Self-study on a designed binder for a DUF3006 domain protein

The target is a DUF3006 domain-containing protein from Bacillota, possibly a single domain of it, and the binder is a designed miniprotein of 80 residues.

Target sequence: MGDLINYLYHDVIIIDTDNNEWHGHVALFDPSEDNDNGEDSIAIRTPQKKGVLIEFSESEIKSIKKD

Starting binder sequence: MTIEEIKEIAKNNTLEESKEILEKNGFKARELDYEDEEYGPLPAVQLTNTKLRLKIRLFIPKGKKKPKVYIAEKPPRKSR

Backbone model:
């Protein structure tokens, strides 16, 4: 755990805690000290919703793998 | 305030002006070091609004005068 930084700049498949599947490219990583909730976070660029990044904190990710 | 309005603010203003406008609209600003995939490490302003569930990253790319904006949102809240 605490390894979200290893996905930065990689394409990924994320299953969120609502069991939705997201495909994207990790464009941002924010360490826990930069987040109000104290968790590491990533944000992905995804064709599933254009024009915006989708952000996931550690606790919002059920699984993540490189695509 | 909408994602499109935020993009227009960043397009039409300096970084400092954009920061001030967003702060007046409920965003909390913090300065941080940011490593951009294209432009490498550079200072940026992060703006967050937990009510709108948005995080904004404002920075001036190296060699440019106009700010670039990334906007991140949380995935939609689960329906019932």
């Amino acid at each position: 755990m605490g390894d979200l930084i290893n996905y930065l700049y990689h394409d990924v498949i994320i299953i969120d805690t609502d069991n939705n599947e997201w495909h994207g490219h990790v464009a941002l990583f924010d360490p826990s000290e930069d987040n109000d909730n104290g968790e590491d976070s990533i944000a992905i660029r995804t064709p599933q919703k254009k024009g915006v990044l989708i952000e996931f904190s550690e606790s919002e990710i059920k699984s993540i793998k490189k695509d | 305030m909408t994602i499109e309005e935020i993009k227009e603010i960043a397009k039409n203003n300096t970084l400092e002006e954009s920061k001030e406008i967003l702060e007046k609209n409920g965003f909390k600003a913090r300065e941080l070091d940011y490593e951009d995939e294209e432009y490498g490490p550079l200072p940026a302003v992060q703006l967050t609004n937990t009510k709108l569930r948005l995080k904004i990253r404002l920075f001036i790319p190296k060699g440019k005068k106009k700010p670039k904006v990334y906007i991140a949102e949380k995935p939609p809240r689960k329906s019932r």

Every structure, contact and outcome described here is a computer prediction, and none has been measured in a laboratory.

The target's site mixes charge with grease. Acidic residues D30, E33, D34, D36, E55 and E60 lie around it, with basic R45 and K49 nearby. Between them are the nonpolar or aromatic side chains of Y9, W22, L28, V52, L53, I54 and F56. The starting binder meets this surface with one helix, the edges and faces of its strands, and a loop near its end. Its K28, R30, K55, R57 and K74 face target acids, its E73 pairs with the target's K49, and its I3, I71, A72 and P75 cover nonpolar ground. Each step below makes one or more changes to the incumbent, the best design so far. Try to guess each result before reading on.

In the first step, the changes are I3L, R30K, L52G and I71L. The binder's I3 and I71 both pack on the target's V52, and R30 reaches the backbone of E33 and D34 and forms a salt bridge with D36. L52, in a loop, has no steady contact. Does the interface tolerate this set?

It does not: the modelled interface deteriorates, and the starting design remains the incumbent. L3 still packs on V52, but L71 keeps only its backbone pairing with L53. K30 holds the E33 and D34 backbone and now pairs with D34 instead of D36. The loss of nonpolar cover over V52 probably contributes, though four changes came together.

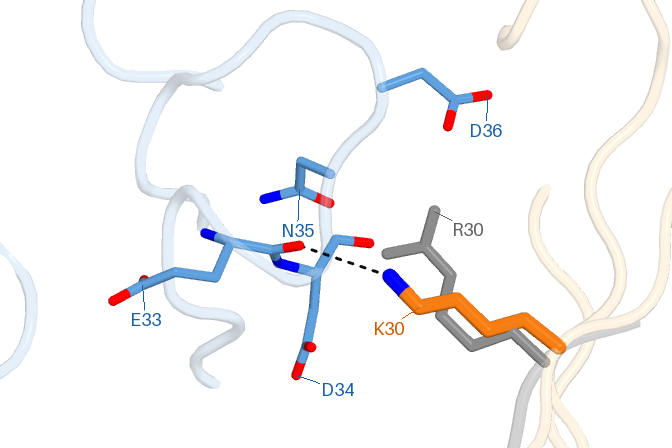
The binder change R30K near the target's E33, D34, N35 and D36, with the old side chain gray, the new one orange and the target blue. In every panel, a dashed line is a polar contact in that particular model; some don't hold up in repeat predictions, and the text doesn't count them.

Next come T50K and A72S. The binder's T50 sits in a loop with no steady contact, while A72, on the last strand, packs on the target's L53. What do a new positive charge and a small polar group bring?

Very little: the predicted effect is neutral, and the incumbent stays. K50 only grazes the target's D36. S72 lies close to L28, A43, V52, L53 and E55 without settling firmly against any of them, perhaps because its side chain is too small to fill the space.

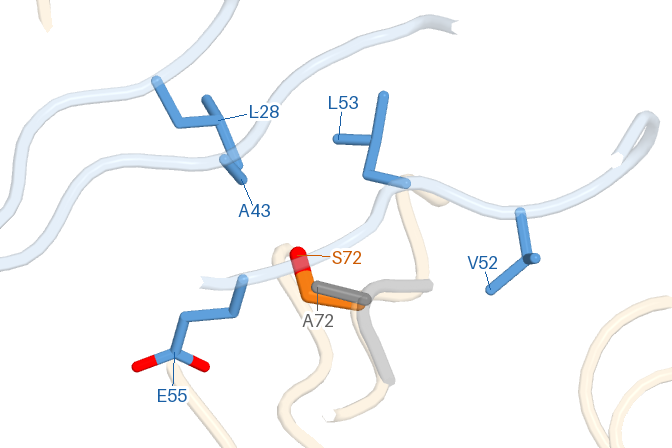
The binder change A72S beside the target's L28, A43, V52, L53 and E55.

Now consider K28Q, E35L, R57I and K78Q. The binder's K28 forms a salt bridge with the target's D36, and R57 forms one with D30. E35 makes a backbone hydrogen bond to Y9, and K78 does the same with D18 while also packing on it. Can the design give up this much charge?

On balance the prediction barely moves, and the incumbent is kept. Q28 loses its target contact and Q78 keeps only its packing on D18. In return, L35 packs on Y9 and I57 packs on L28. New nonpolar contact may be making up for the lost charge pairs.

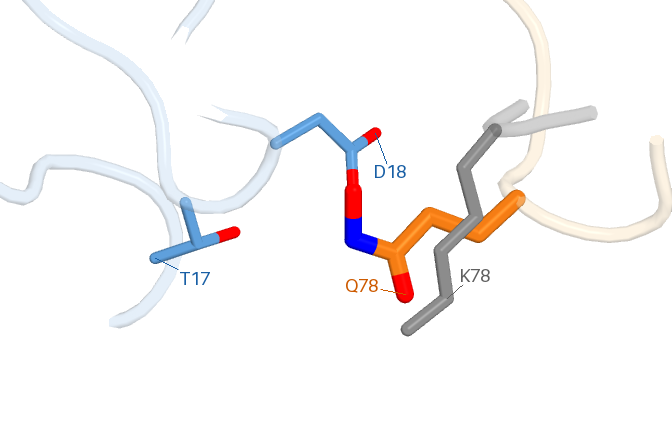
The binder change K78Q near the target's T17 and D18.

The next step combines K28E, Y34K, E73F and P75F. The binder's K28 pairs with the target's D36, and Y34 packs on L28. E73 forms a salt bridge with K49 and packs on V52 and I54, and P75 sits against W22, I54 and F56. What follows from reversing one charge, burying another and adding two aromatic rings?

The set is expected to reduce affinity greatly, so the incumbent is untouched. The model no longer settles on a trustworthy arrangement, so no new contacts can be read. One likely factor is K28E, which would set a negative charge near the acidic D36, but the step cannot separate the four changes.

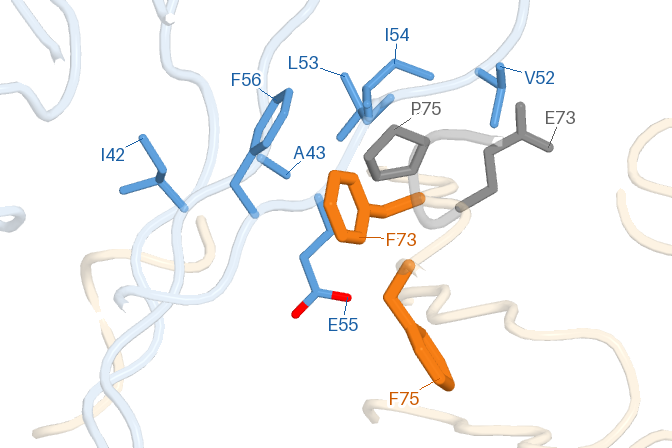
The binder changes E73F and P75F, laid onto the earlier design's pose, near the target's I42, A43, V52, L53, I54, E55 and F56.

Only two changes come next, R30L and K55E. The binder's R30 serves the target's E33, D34 and D36. K55, on the third strand, forms salt bridges with D30 and E55 and hydrogen bonds to N35 and S41. How much depends on these two basic residues?

A great deal, it seems: the modelled interface deteriorates severely, and the incumbent stands. Again the predicted placement is too uncertain to list contacts. Leucine has no charge to offer the acids, and glutamate at 55 would probably be repelled by D30 and E55.

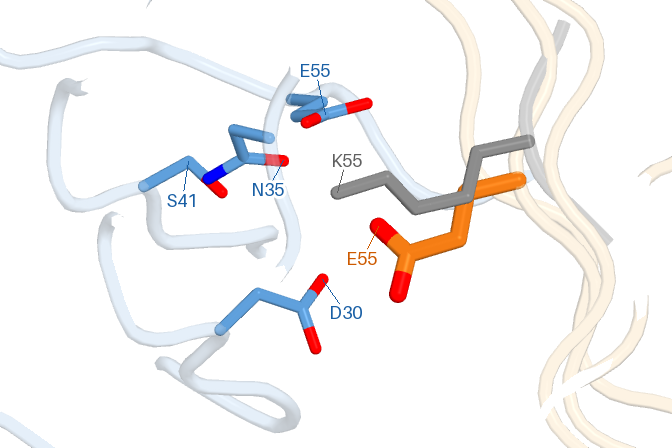
The binder change K55E near the target's D30, N35, S41 and E55.

In the following step the changes are K7R, D36N and E73G. The binder's K7 hydrogen-bonds to the backbone of the target's G51, the binder's own D36 lies only lightly against Y9, and E73 combines its K49 salt bridge with packing and a backbone pairing to L53 and E55. Does the strand need the E73 side chain?

The predicted effect is negative, and the incumbent remains. R7 and N36 reproduce the earlier contacts. G73 keeps the backbone pairing but loses the link to K49 and the packing, as expected of a residue without a side chain. Contacts made by K28 and K78 also disappear, so the blame may be shared.

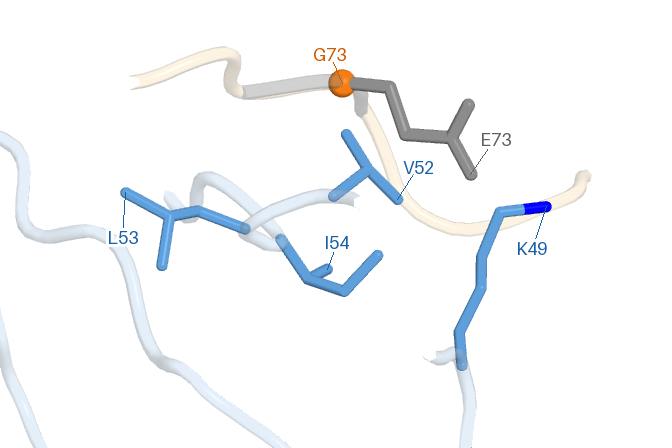
The binder change E73G near the target's K49, V52, L53 and I54.

Consider L32I, E35Y, R57K and A72S together. The binder's L32 packs on the target's D34, E35 offers a backbone hydrogen bond to Y9, R57 pairs with D30, and A72 packs on L53. Is this gentle reshaping a help or a hindrance?

It helps: the modelled interface improves, and all four changes are carried into a new incumbent. I32 and K57 preserve the old contacts, Y35 packs on Y9, and S72 packs on L53 while hydrogen-bonding to E55. The aromatic contact at Y9 may contribute, although E37 loses its contacts with H25 and no single change can be credited.

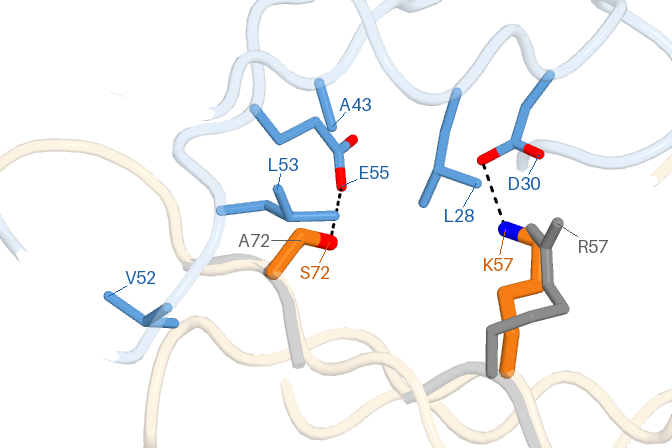
The binder changes A72S and R57K near the target's L28, D30, A43, V52, L53 and E55.

From that incumbent, the step is L42A, T50K and S72L. The binder's L42 and T50 have no steady contact, and S72 touches the target's L53 and E55. What does a larger nonpolar side chain do at 72?

The changes together are expected to enhance affinity, and all three are kept in the new incumbent. A42 and K50 still make no steady contact, whereas L72 spreads over L28, A43, L53 and E55. Its greater nonpolar surface is the most visible reason for the gain. E37 also regains H25, and Y70 now packs on L53.

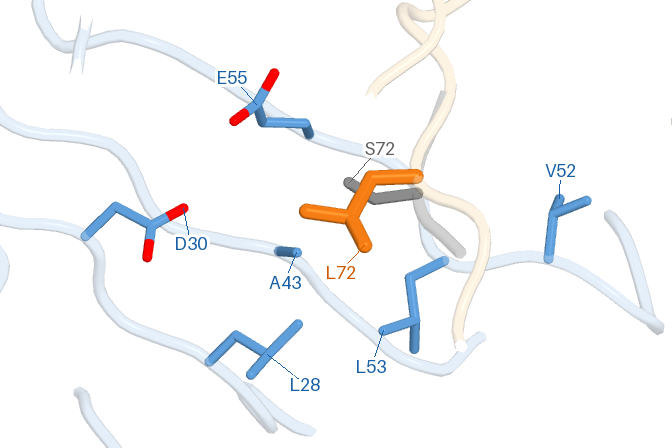
The binder change S72L near the target's L28, D30, A43, V52, L53 and E55.

Next are T48K, Y70A, I71M and L72M. The binder's T48 only skims the target's D36, Y70 packs on L53, I71 on V52, and L72 on the patch just described. Can new charge and flexible methionines replace what is there?

No; the predicted effect is strongly negative, and the incumbent holds. K48 does gain a salt bridge with D36, and M72 keeps every contact of L72. But A70 touches nothing steadily and M71 no longer packs on V52. Lost packing is a plausible part of the cause, but the contacts do not account for so large a fall.

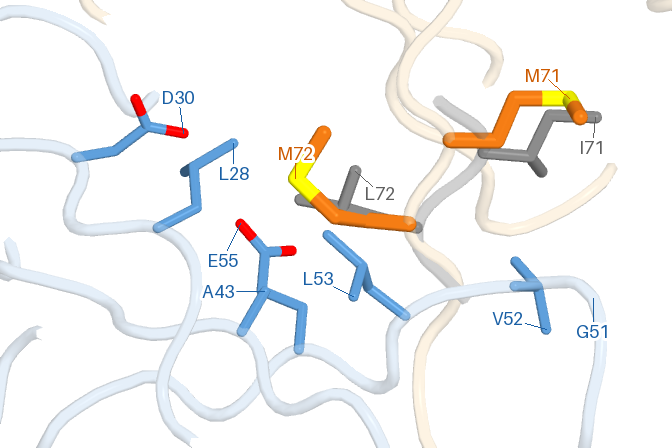
The binder changes L72M and I71M near the target's L28, D30, A43, G51, V52, L53 and E55.

The changes T48Y, K55T and I71M follow. The binder's T48 still only skims the target's D36, K55 bridges D30 and E55 and reaches N35, and I71 packs on V52. What remains if 55 becomes short and uncharged?

Not enough: the modelled interface deteriorates markedly, leaving the incumbent in place. Y48 adds nothing firm, T55 just grazes E55, and M71 again loses V52. Threonine cannot form the salt bridges that lysine made, which probably accounts for part of the decline.

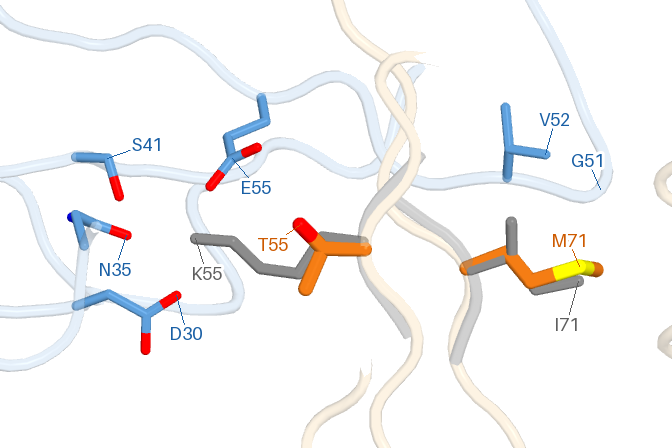
The binder changes K55T and I71M near the target's D30, N35, S41, G51, V52 and E55.

Then come R30K and E37Q. The binder's R30 holds the target's E33, D34 and D36, while E37, in a loop, packs on Y9 and H25 and hydrogen-bonds to H25. Are these close relatives good enough?

The pair is expected to reduce affinity, and the incumbent is retained. K30 holds only the backbone of E33, and Q37 keeps Y9 but loses H25. Glutamine's lack of charge may weaken its appeal to H25, though the two changes cannot be told apart.

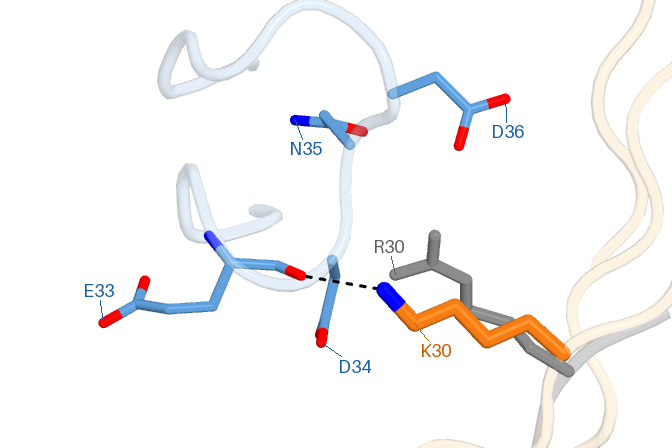
The binder change R30K near the target's E33, D34, N35 and D36.

Another set is R30N, I32K, T48R and K78N. Here the binder's R30 keeps its contacts with the target's acids, I32 packs on D34, T48 skims D36, and K78 packs on D18 and hydrogen-bonds to N20. Does it matter where the positive charge sits?

Overall the computed result is a draw, so the incumbent is not replaced. N30 makes no steady contact, but K32 forms a salt bridge with D34 and R48 forms one with D36. N78 holds both D18 and N20. The relocated positive charges may be compensating for the loss of R30.

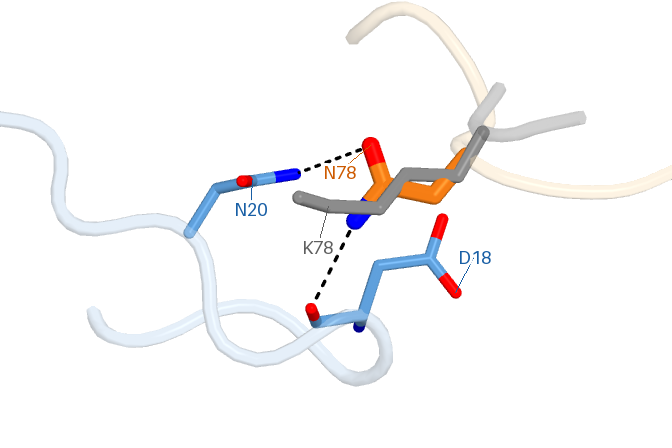
The binder change K78N near the target's D18 and N20.

Y70V and P76A are next. The binder's Y70 packs on the target's L53, and P76 packs on W22. What happens when both side chains are trimmed?

The modelled interface improves, and both changes join the incumbent. V70 still packs on L53, while A76 leaves W22 and only brushes D18. Meanwhile E37, itself unchanged, gains a salt bridge with R45. That added charge pair may help, but the contacts do not show which change matters.

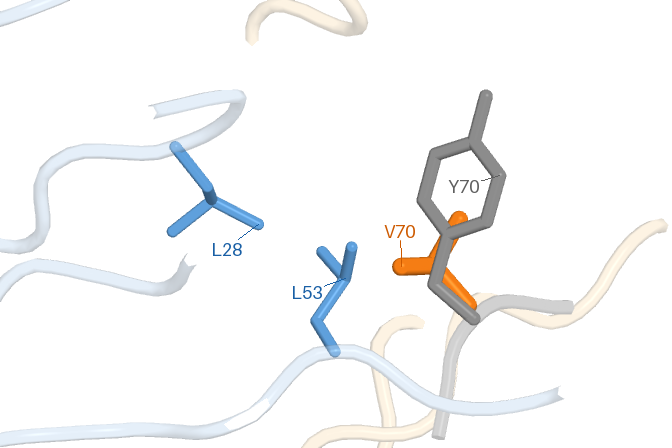
The binder change Y70V near the target's L28 and L53.

The step after that is E37H, K55Y and K78N. The binder's E37 now engages the target's Y9, H25 and R45, K55 holds D30, E55 and N35, and K78 packs on D18 and makes a backbone hydrogen bond to it. Can aromatic or neutral groups take over?

The prediction is a steep loss, and the incumbent survives. H37 keeps only Y9, Y55 just grazes E55, and N78 is left with a faint touch on D18. Losing the charges that matched R45, D30 and E55 probably hurts, and several neighboring contacts with D34 and D36 vanish too.

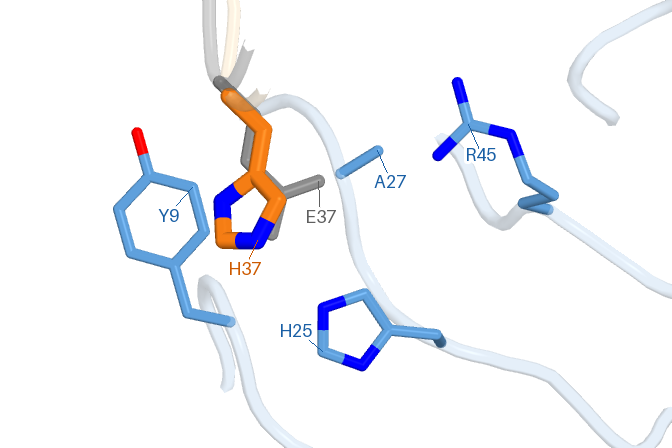
The binder change E37H near the target's Y9, H25, A27 and R45.

Now Y35F, R53H, K55M and L72F. The binder's Y35 and R53 have only light contact with the target's Y9 and E60, K55 makes its usual polar contacts, and L72 packs on L28, A43, L53 and E55. Will a more nonpolar face pay off?

It will not, by this prediction: the interface deteriorates heavily and the incumbent stays. M55 barely meets E55, F72 retains L28, A43 and L53 but not E55, and H53 loses its touch on E60. An uncharged methionine cannot pair with D30 or E55, which is one likely reason among four changes.

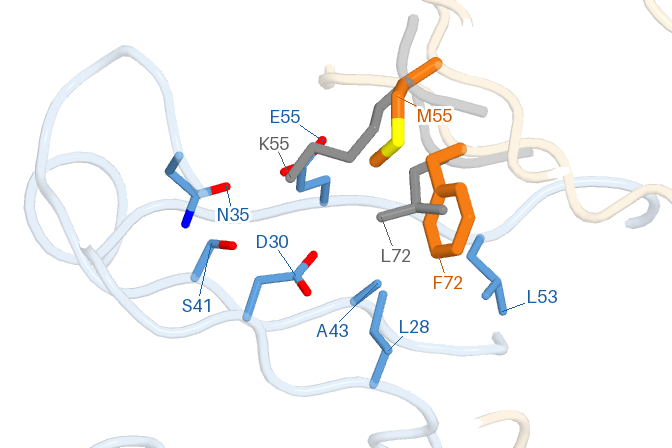
The binder changes L72F and K55M near the target's L28, D30, N35, S41, A43, L53 and E55.

Consider I3L, R30K, K55G and L72E. The binder's I3 packs on the target's V52, R30 and K55 hold the acids, and L72 covers the nonpolar patch. What if 55 loses its side chain and 72 gains a negative charge?

A large drop in affinity is predicted, and the incumbent is unchanged. No dependable arrangement emerges, so the new contacts are unknown. Glutamate at 72 would probably sit poorly beside L28, L53 and the acidic E55, but its share cannot be isolated.

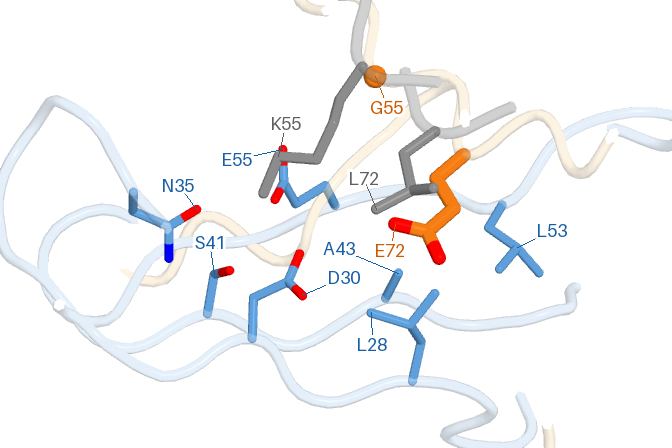
The binder changes L72E and K55G, laid onto the earlier design's pose, near the target's L28, D30, N35, S41, A43, L53 and E55.

The last step is K28R, T48S and L72F. The binder's K28 forms a salt bridge with the target's D36, T48 skims the same residue, and L72 packs on L28, A43, L53 and E55. Do three conservative changes keep the interface intact?

The predicted effect is strongly negative, so the incumbent is final. R28 keeps its salt bridge, and S48 even gains a hydrogen bond to D36. F72 drops E55, and E37 stops packing on H25. The bulkier ring may suit the patch less well than leucine, but these modest losses do not explain the size of the fall.

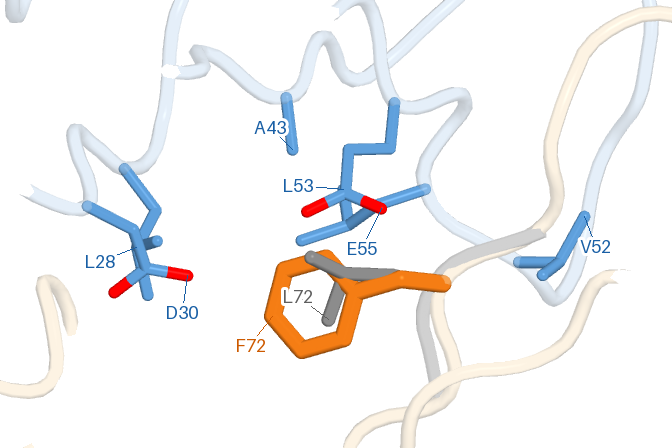
The binder change L72F near the target's L28, D30, A43, V52, L53 and E55.

The best design is therefore the one that took in Y70V and P76A. It differs from the start by L32I, E35Y, L42A, T50K, R57K, A72L, Y70V and P76A, and its modelled interface is a large improvement on the starting one.

Final binder sequence: MTIEEIKEIAKNNTLEESKEILEKNGFKAREIDYYDEEYGPAPAVQLTNKKLRLKIKLFIPKGKKKPKVVILEKPARKSR

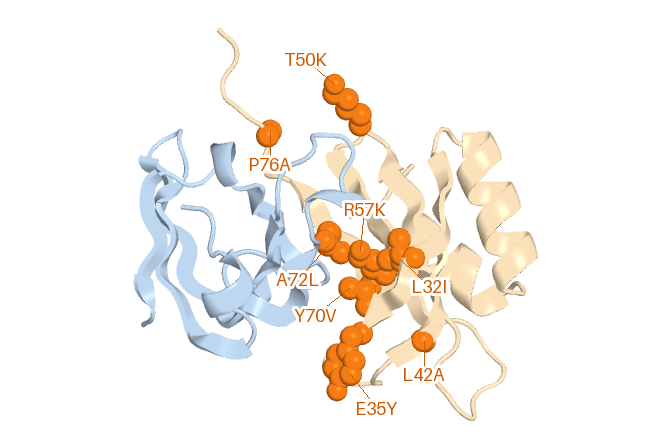
The whole final complex, with the target pale blue, the binder pale orange and the side chains that differ from the start shown as orange spheres.

What does this target want from a binder? The predictions favor a positive side chain at 55 above all. Glutamate, threonine, tyrosine, methionine and glycine there all accompany severe losses, though always alongside other changes, and only lysine is seen holding D30, E55 and N35 together. Arginine at 30 looks valuable against E33, D34 and D36. Lysine there appears only in weaker sets, yet asparagine breaks even when new positive charges arrive at 32 and 48, so the charge may matter more than its exact position.

At 72 the predictions favor leucine, which covers L28, A43 and L53. Serine is tolerated, while phenylalanine, methionine and glutamate appear only in sets that do much worse. Isoleucine at 3 and 71 suits V52, and the leucine and methionine replacements tried there never come with a gain. Valine at 70 is enough to cover L53.

Glutamate is favored at 37, where it meets H25 and R45, and at 73, where it meets K49. Position 57 is more forgiving: lysine serves D30 well, and isoleucine costs little in its set. Position 78 also tolerates glutamine or asparagine in some sets.

What the predictions advise against is negative charge facing the acids, loss of the lysine at 55, and swapping well-fitted nonpolar side chains for others merely because they are similar. Since most changes were tested in groups, these are leanings, not proofs.